Q: What are the target and the starting design?

A: The target is a DUF2513 domain-containing protein from an unclassified Mesorhizobium, possibly just one domain of it: MFAICASNSLCSLCQLCRLQRVFRIRRLRWLRHIQMKRDPDLIRKLLLRFEKTEEIRLSRPDLATDGYSEEQVRLHLDLLEEKGWLDHHIVQMGMTRFDTGYRPTHDGYDFLDSVRDPQIWEKTKQGARKVGALSLDVLSDIAKGIIKKRIADLSGVEVEF

The starting design is a 63-residue minibinder: QPRRRLEMEVRAGGETATATVELVGDSLRITRPSPNFNAVYARAGEAKRRAYRARALEILRNL

Co-folded model of the target and the binder:
């Protein structure tokens, strides 16, 4: 039974209000946990944005992605920068920052080349799930292995990446 | 043609504001200012505003 609360008074079902408060706290922690998780599809989508624009650099507002919060995008851009797949150029001048945006590095483009094909990308994610790891290193290694096997199957020549 | 632009983050009086600054010809254009940008930018003072413009111009010309 739902309690009726008048104004800001405690409702007659104080136990329900306590449950709502606990549920709200757990939901906030759940949302923070989700927002901190790596999402490999977002990684790929962010890198693909650079192939779909004439701009050499994209700023954080330009990289907003449907279905993802600004915090999720910011986290993944930070991960890509830490991995060395994006270059982020900032000039600091006292308390003022001049941010010229992000540009993929050579390593970032190499990863994107590996996973641009959606079929390779789906197989890469499947392989990562089997290993139980979704790190950028694991995703990159699996994608390269899939491409190496495909080249070997088509040509009969082993290729090293 | 790639556009020469950057995001400028300004802090004055404990408040932070942002804007996109674009180089058009030899001039800077402010685009996409945050709602508080004009106030924070004005609060920074004339000397700092002049320095910010000069630095932004230098950066954008070397992109």
């Amino acid at each position: 039974m739902f309690a009726i609360c008048a104004s800001n008074s405690l409702c007659s079902l104080c136990q329900l209000c306590r449950l709502q408060r606990v549920f709200r706290i757990r939901r906030l922690r759940w949302l923070r946990h989700i927002q901190m998780k790596r999402d490999p599809d977002l990684i790929r989508k962010l890198l693909l944005r650079f192939e779909k624009t004439e701009e050499i650099r994209l700023s954080r507002p330009d990289l907003a992605t449907d279905g993802y919060s600004e915090e999720q995008v910011r986290l993944h851009l930070d991960l890509l920068e830490e991995k060395g797949w994006l270059d982020h150029h900032i000039v600091q001048m006292g308390m003022t920052r001049f941010d010229t945006g992000y540009r993929p590095t050579h390593d970032g483009y190499d990863f994107l080349d590996s996973v641009r094909d959606p079929q390779i990308w789906e197989k890469t994610k499947q392989g990562a799930r089997k290993v139980g790891a979704l790190s950028l290193d694991v995703l990159s290694d699996i994608a390269k292995g899939i491409i190496k096997k495909r080249i070997a199957d088509l040509s009969g020549v082993e290729v090293e990446f | 043609q790639p556009r020469r632009r950057l995001e400028m983050e300004v802090r004055a009086g404990g408040e932070t504001a942002t804007a996109t600054v674009e180089l058009v010809g030899d001039s800077l254009r402010i685009t996409r200012p945050s709602p508080n940008f004009n106030a924070v930018y004005a609060r920074a003072g004339e000397a700092k505003r002049r320095a910010y413009r000069a630095r932004a111009l230098e950066i954008l010309r070397n992109l």

Q: Where do they meet?

A: The binder's first strand pairs with the target's strand at R97 and D99, while its second helix covers target V91, M93, T96 and F98. Binder arginines reach the target's acidic E55 and D62. All structures and binding outcomes here come from computation, not measurement.

Q: The first trial makes R32Y and A56V. What happens?

A: The pair is predicted to be severely damaging. In the parent sequence, the best design so far, loop residue R32 forms a salt bridge with target D62, and helix residue A56 rests against target F98. The variant has no reliable pose, so lost charge and added bulk are only possible causes.

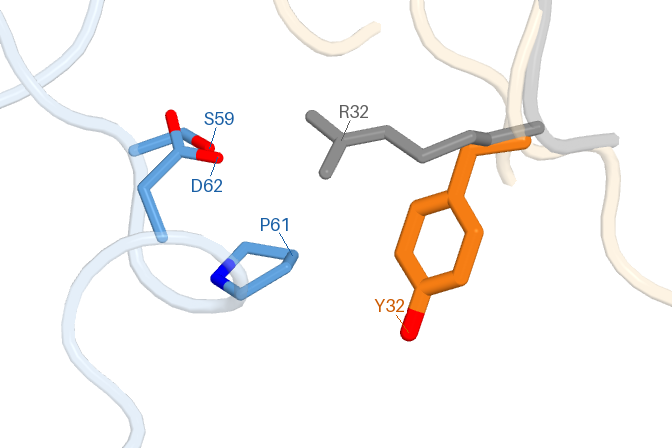
R32Y overlaid on the parent's pose near target S59, P61 and D62, with the old side chain gray, the new orange and target residues blue. In every panel, a dashed line is a polar contact in that particular model; the text goes by what most predictions agree on, which may be fewer bonds.

Q: What about E9K with R32H?

A: The modelled interface deteriorates sharply, again without a trustworthy pose. The mutations remove the partners of two target charges, R97 and D62, and lysine on the first strand may repel R97.

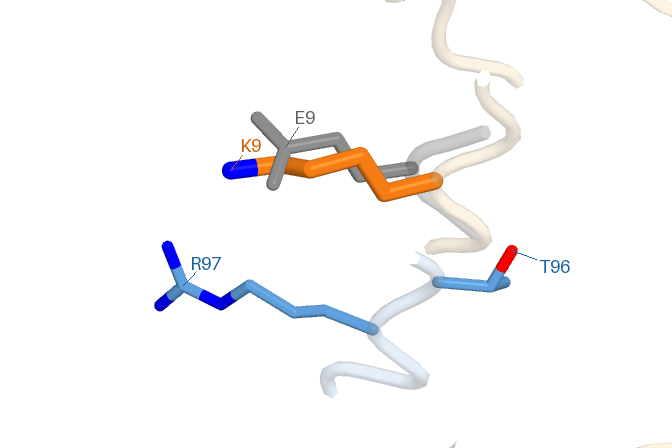
E9K overlaid on the parent's pose, with target T96 and R97.

Q: And F37W with A56T?

A: These are predicted to be advantageous and enter the parent sequence. Position 37, in the first helix, has no lasting target contact either way, and T56 only grazes target F98, where alanine packed. The contacts don't explain the gain.

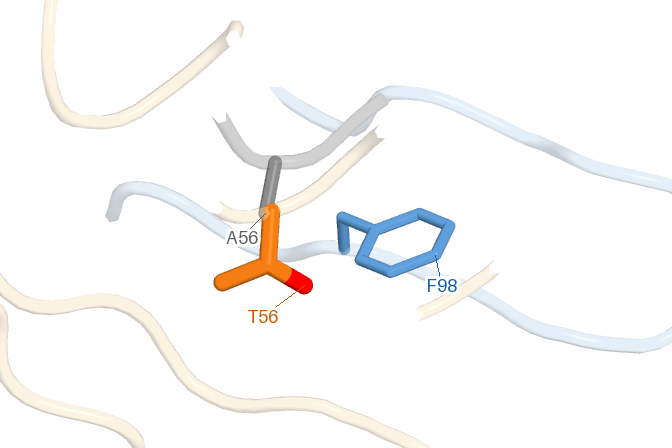
A56T beside target F98.

Q: How do E7R and S34T fare?

A: They are predicted to be tolerated, with no real change, and are not kept. Strand residue 7 loses its contacts with target S59 and P61 but retains backbone hydrogen bonding to D99, suggesting that glutamate's side chain contributes little. Loop position 34 makes no steady contact.

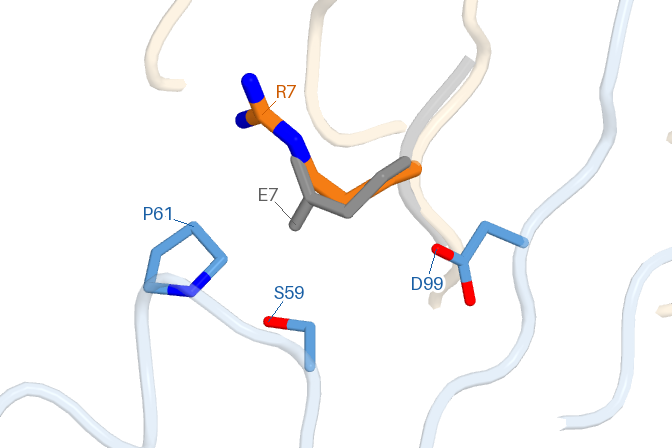
E7R with target S59, P61 and D99.

Q: What comes of P2N and R55L?

A: The modelled interface deteriorates. Binder P2 brushes target E54 and E55, whereas asparagine makes no stable contact. In the helix, L55 lies against target M93 and F98 just as arginine did, so the contacts offer little explanation.

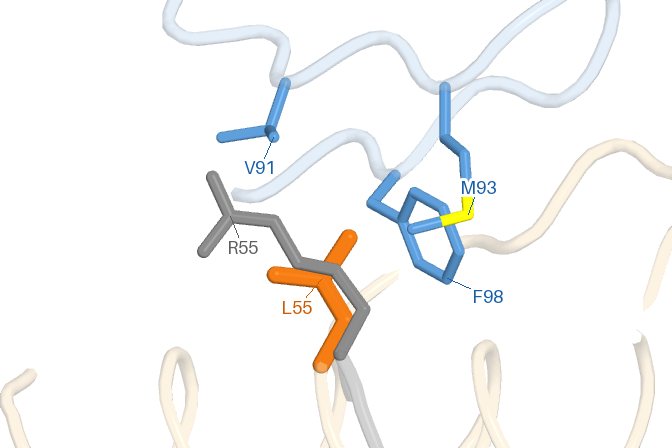
R55L with target V91, M93 and F98.

Q: Suppose E9K comes with R11K?

A: That is predicted to be highly damaging. K11 preserves the contact with target M95, and K9 the backbone pairing with R97. However, the salt bridge to R97 gives way to two neighbouring positive charges, and binder E7 sits near the like-charged target D99. Repulsion is a plausible cause.

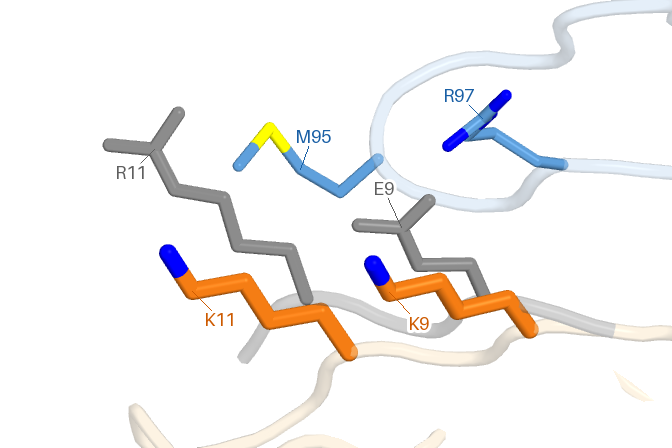
E9K and R11K with target M95 and R97.

Q: What do R3W and T56P do?

A: The modelled interface deteriorates greatly. Loop residue 3 trades its salt bridge and hydrogen bond with target E55 for contact with T100. P56 loses the light touch on target F98 and may distort its helix. The pose moves, and binder Y52 leaves target M93 and T96.

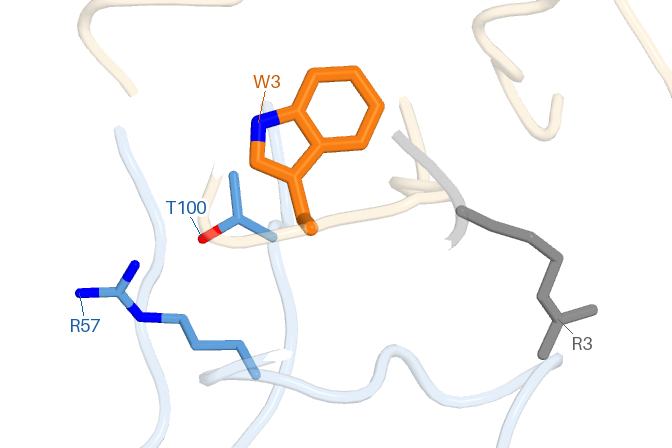
R3W with target R57 and T100, the parent overlaid on the new pose.

Q: And R11P with S34T?

A: The modelled interface improves, and both are carried forward. P11, on the first strand, keeps the contact with target M95 and adds T96, although binder E9 now lies near the like-charged target D99. T34 still makes no steady contact. Proline's compact ring may suit this spot, but its effect is not isolated.

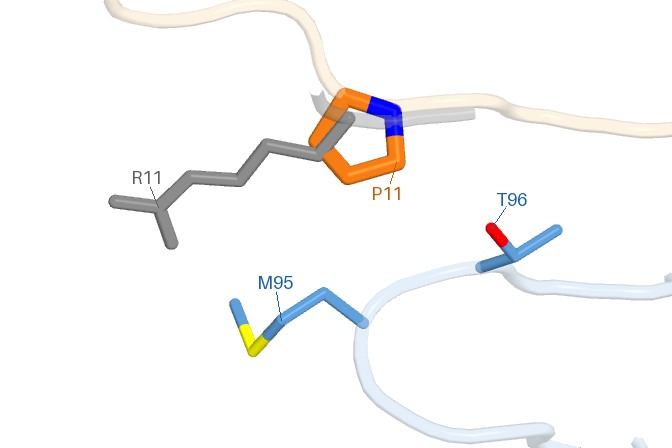
R11P with target M95 and T96.

Q: What happens with E7W and E9I?

A: They are predicted to be advantageous and join the parent sequence. W7 leaves target S59 and lies against R60, P61 and D99, a surface likely to suit a broad ring. I9 gives up the salt bridge but still packs against target R97, and no longer puts a negative charge near D99. Both retain their backbone hydrogen bonds, while binder P11 loses target T96. Either mutation could drive the gain.

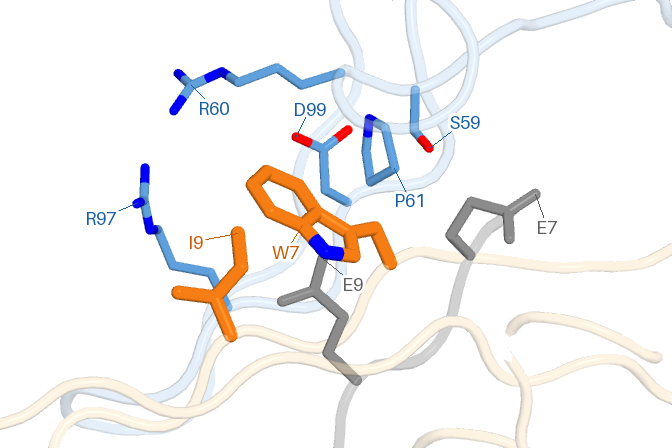
E7W and E9I with target S59, R60, P61, R97 and D99.

Q: How about P35I and Y52W?

A: The pair is predicted to be tolerated, without a gain, so the parent stands. Loop position 35 stays out of steady contact. In the helix, W52 still hydrogen-bonds to target T96 and exchanges M93 for F98, so either polar aromatic seems to fit.

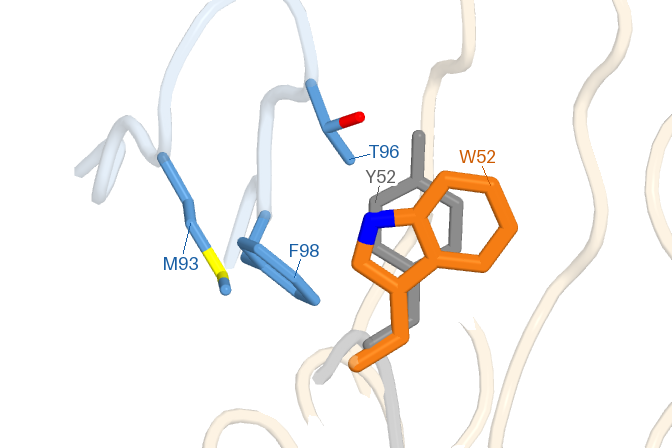
Y52W with target M93, T96 and F98.

Q: What follows from R3Y and R5Y?

A: The modelled interface deteriorates badly. The arginines' salt bridges to target E55 and D62 disappear. Y3 rests on target R57 instead, and Y5 only skims R57, L58 and T100. Neutral rings appear to be poor substitutes for these charge pairs.

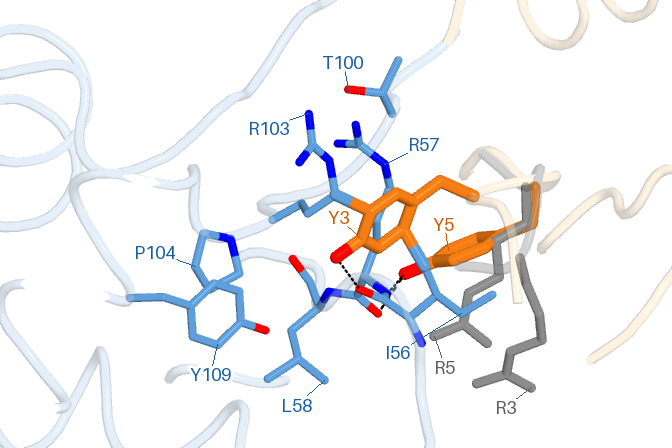
R3Y and R5Y with target I56, R57, L58 and T100 among others, the parent overlaid on the new pose.

Q: And L6I with R32Y?

A: They are predicted to be damaging. On the strand, I6 keeps target F98 but loses T100. Y32 forfeits both the salt bridge to target D62 and the contact with P61, and binder W7 slips off target R60 and P61 toward L58, S59 and T100. Any of these changes could contribute.

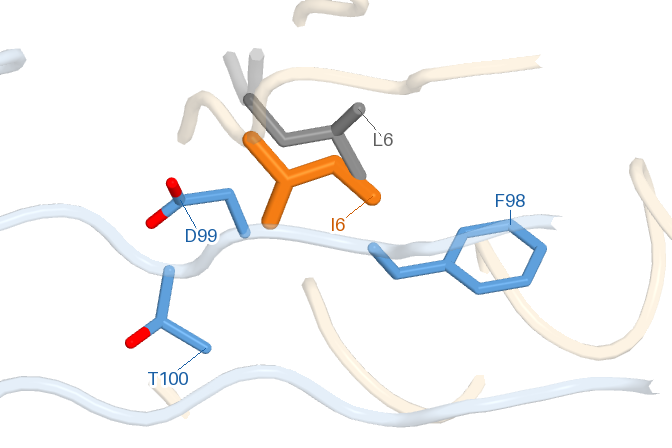
L6I with target F98, D99 and T100.

Q: What is the result of P11A and P33Q?

A: The modelled interface deteriorates. A11 still meets target M95, and loop position 33 has no steady contact before or after. Yet binder W7 leaves target R60 and P61, and L6 loses T100. The prolines may help indirectly, by holding the binder's shape.

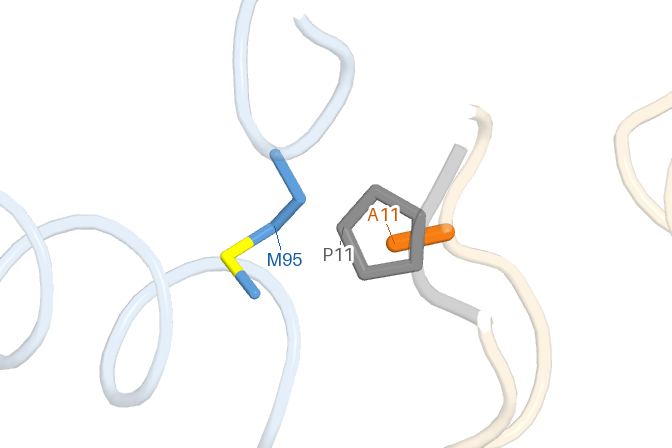
P11A with target M95, the parent overlaid on the new pose.

Q: What about R32F with Y52P?

A: These are predicted to be very damaging. F32 loses target P61 and D62, while P52 loses M93 and T96, hydrogen bond included. Proline may also disrupt the helix. The binder shifts, taking W7 away from target R60 and P61.

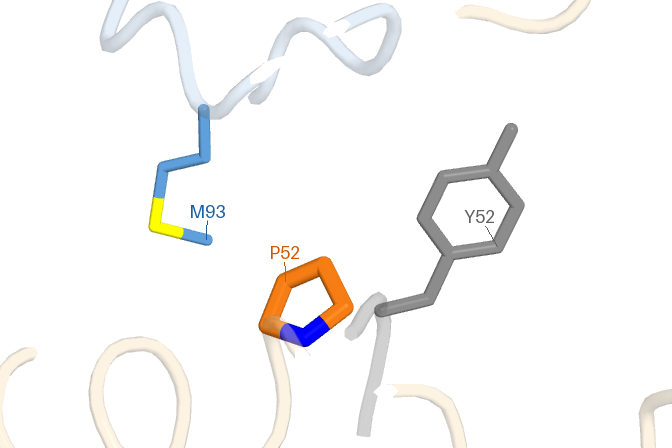
Y52P with target M93, the parent overlaid on the new pose.

Q: How do W7H and T20I turn out?

A: The modelled interface deteriorates steeply. H7 keeps the backbone pairing with target D99 but none of the packing on R60, P61 and D99, probably because its ring is smaller. Position 20, on the second strand, has no steady target contact, though an effect on folding is possible.

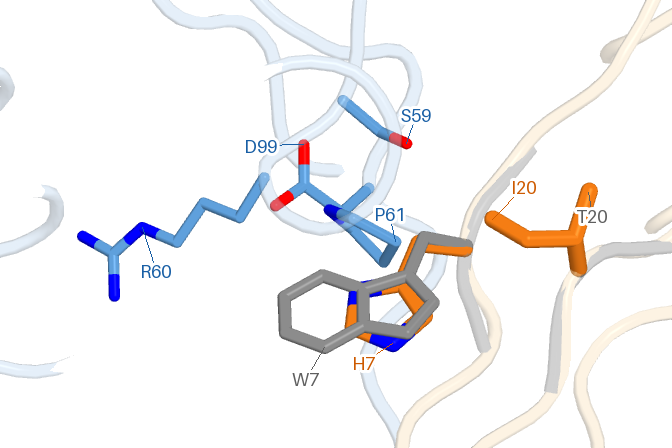
W7H and T20I with target S59, R60, P61 and D99.

Q: And P2R with W7E?

A: The pair is predicted to be strongly damaging. R2 touches target I56 as proline did. E7 keeps P61 and the backbone pairing, and gains a salt bridge to target R60, but brings negative charge close to D99. Binder R3 also loses its bridge to target E55. The new charge pair seemingly cannot offset this and the missing ring.

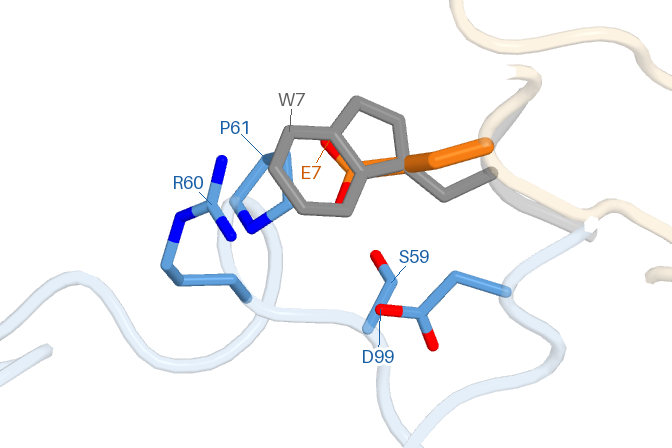
W7E with target S59, R60, P61 and D99.

Q: What do L6A and I59V bring?

A: The modelled interface deteriorates. A6 still touches target F98 and T100, and helix residue V59 touches V91 and F98. Binder Y52, however, loses target T96 and R55 loses F98, although M8 and T56 gain contacts. Smaller side chains may let the helix settle less favorably.

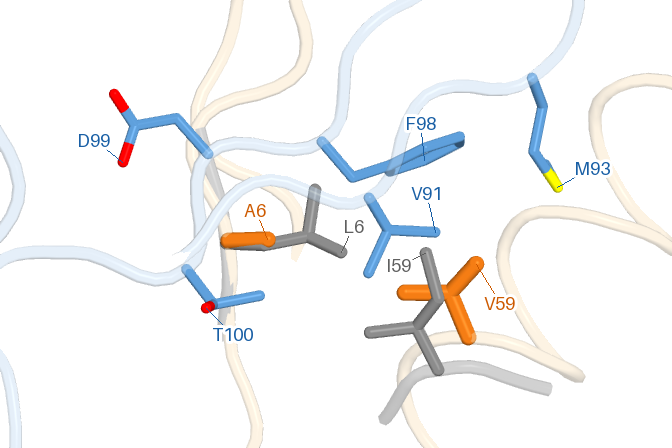
I59V and L6A with target V91, M93, F98, D99 and T100.

Q: Which design is best overall?

A: The one carrying E7W, E9I, R11P, S34T, F37W and A56T, whose confidently predicted interface is far better than the starting one: QPRRRLWMIVPAGGETATATVELVGDSLRITRPTPNWNAVYARAGEAKRRAYRARTLEILRNL

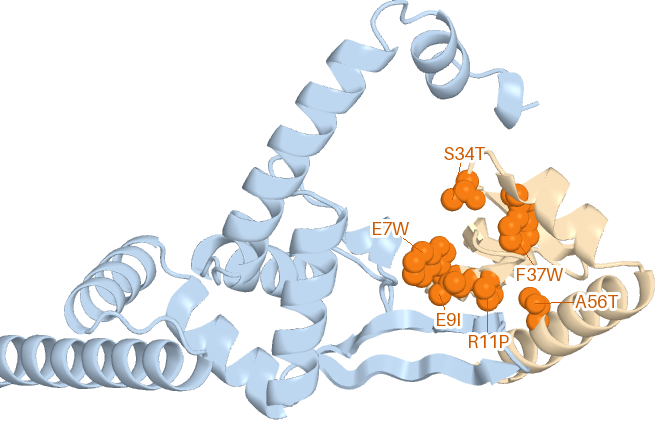
The final complex, with the target pale blue, the binder pale orange and mutated side chains as orange spheres.

Q: What does this target want from a binder?

A: The predictions favor a strand paired with target R97 and D99, bearing a large aromatic at binder position 7 against target R60 and P61, isoleucine at 9 and proline at 11. Binder L6, M8, R55 and I59 cover target F98, and tyrosine or tryptophan at 52 hydrogen-bonds to T96. Arginines at 3, 5 and 32 match target E55 and D62.

The predictions disfavor aromatic replacements for those arginines, lysine facing target R97, prolines at helix positions 52 and 56, and shrinking the side chains at 6, 7 and 59. Since mutations come in pairs, each single-position preference remains an inference.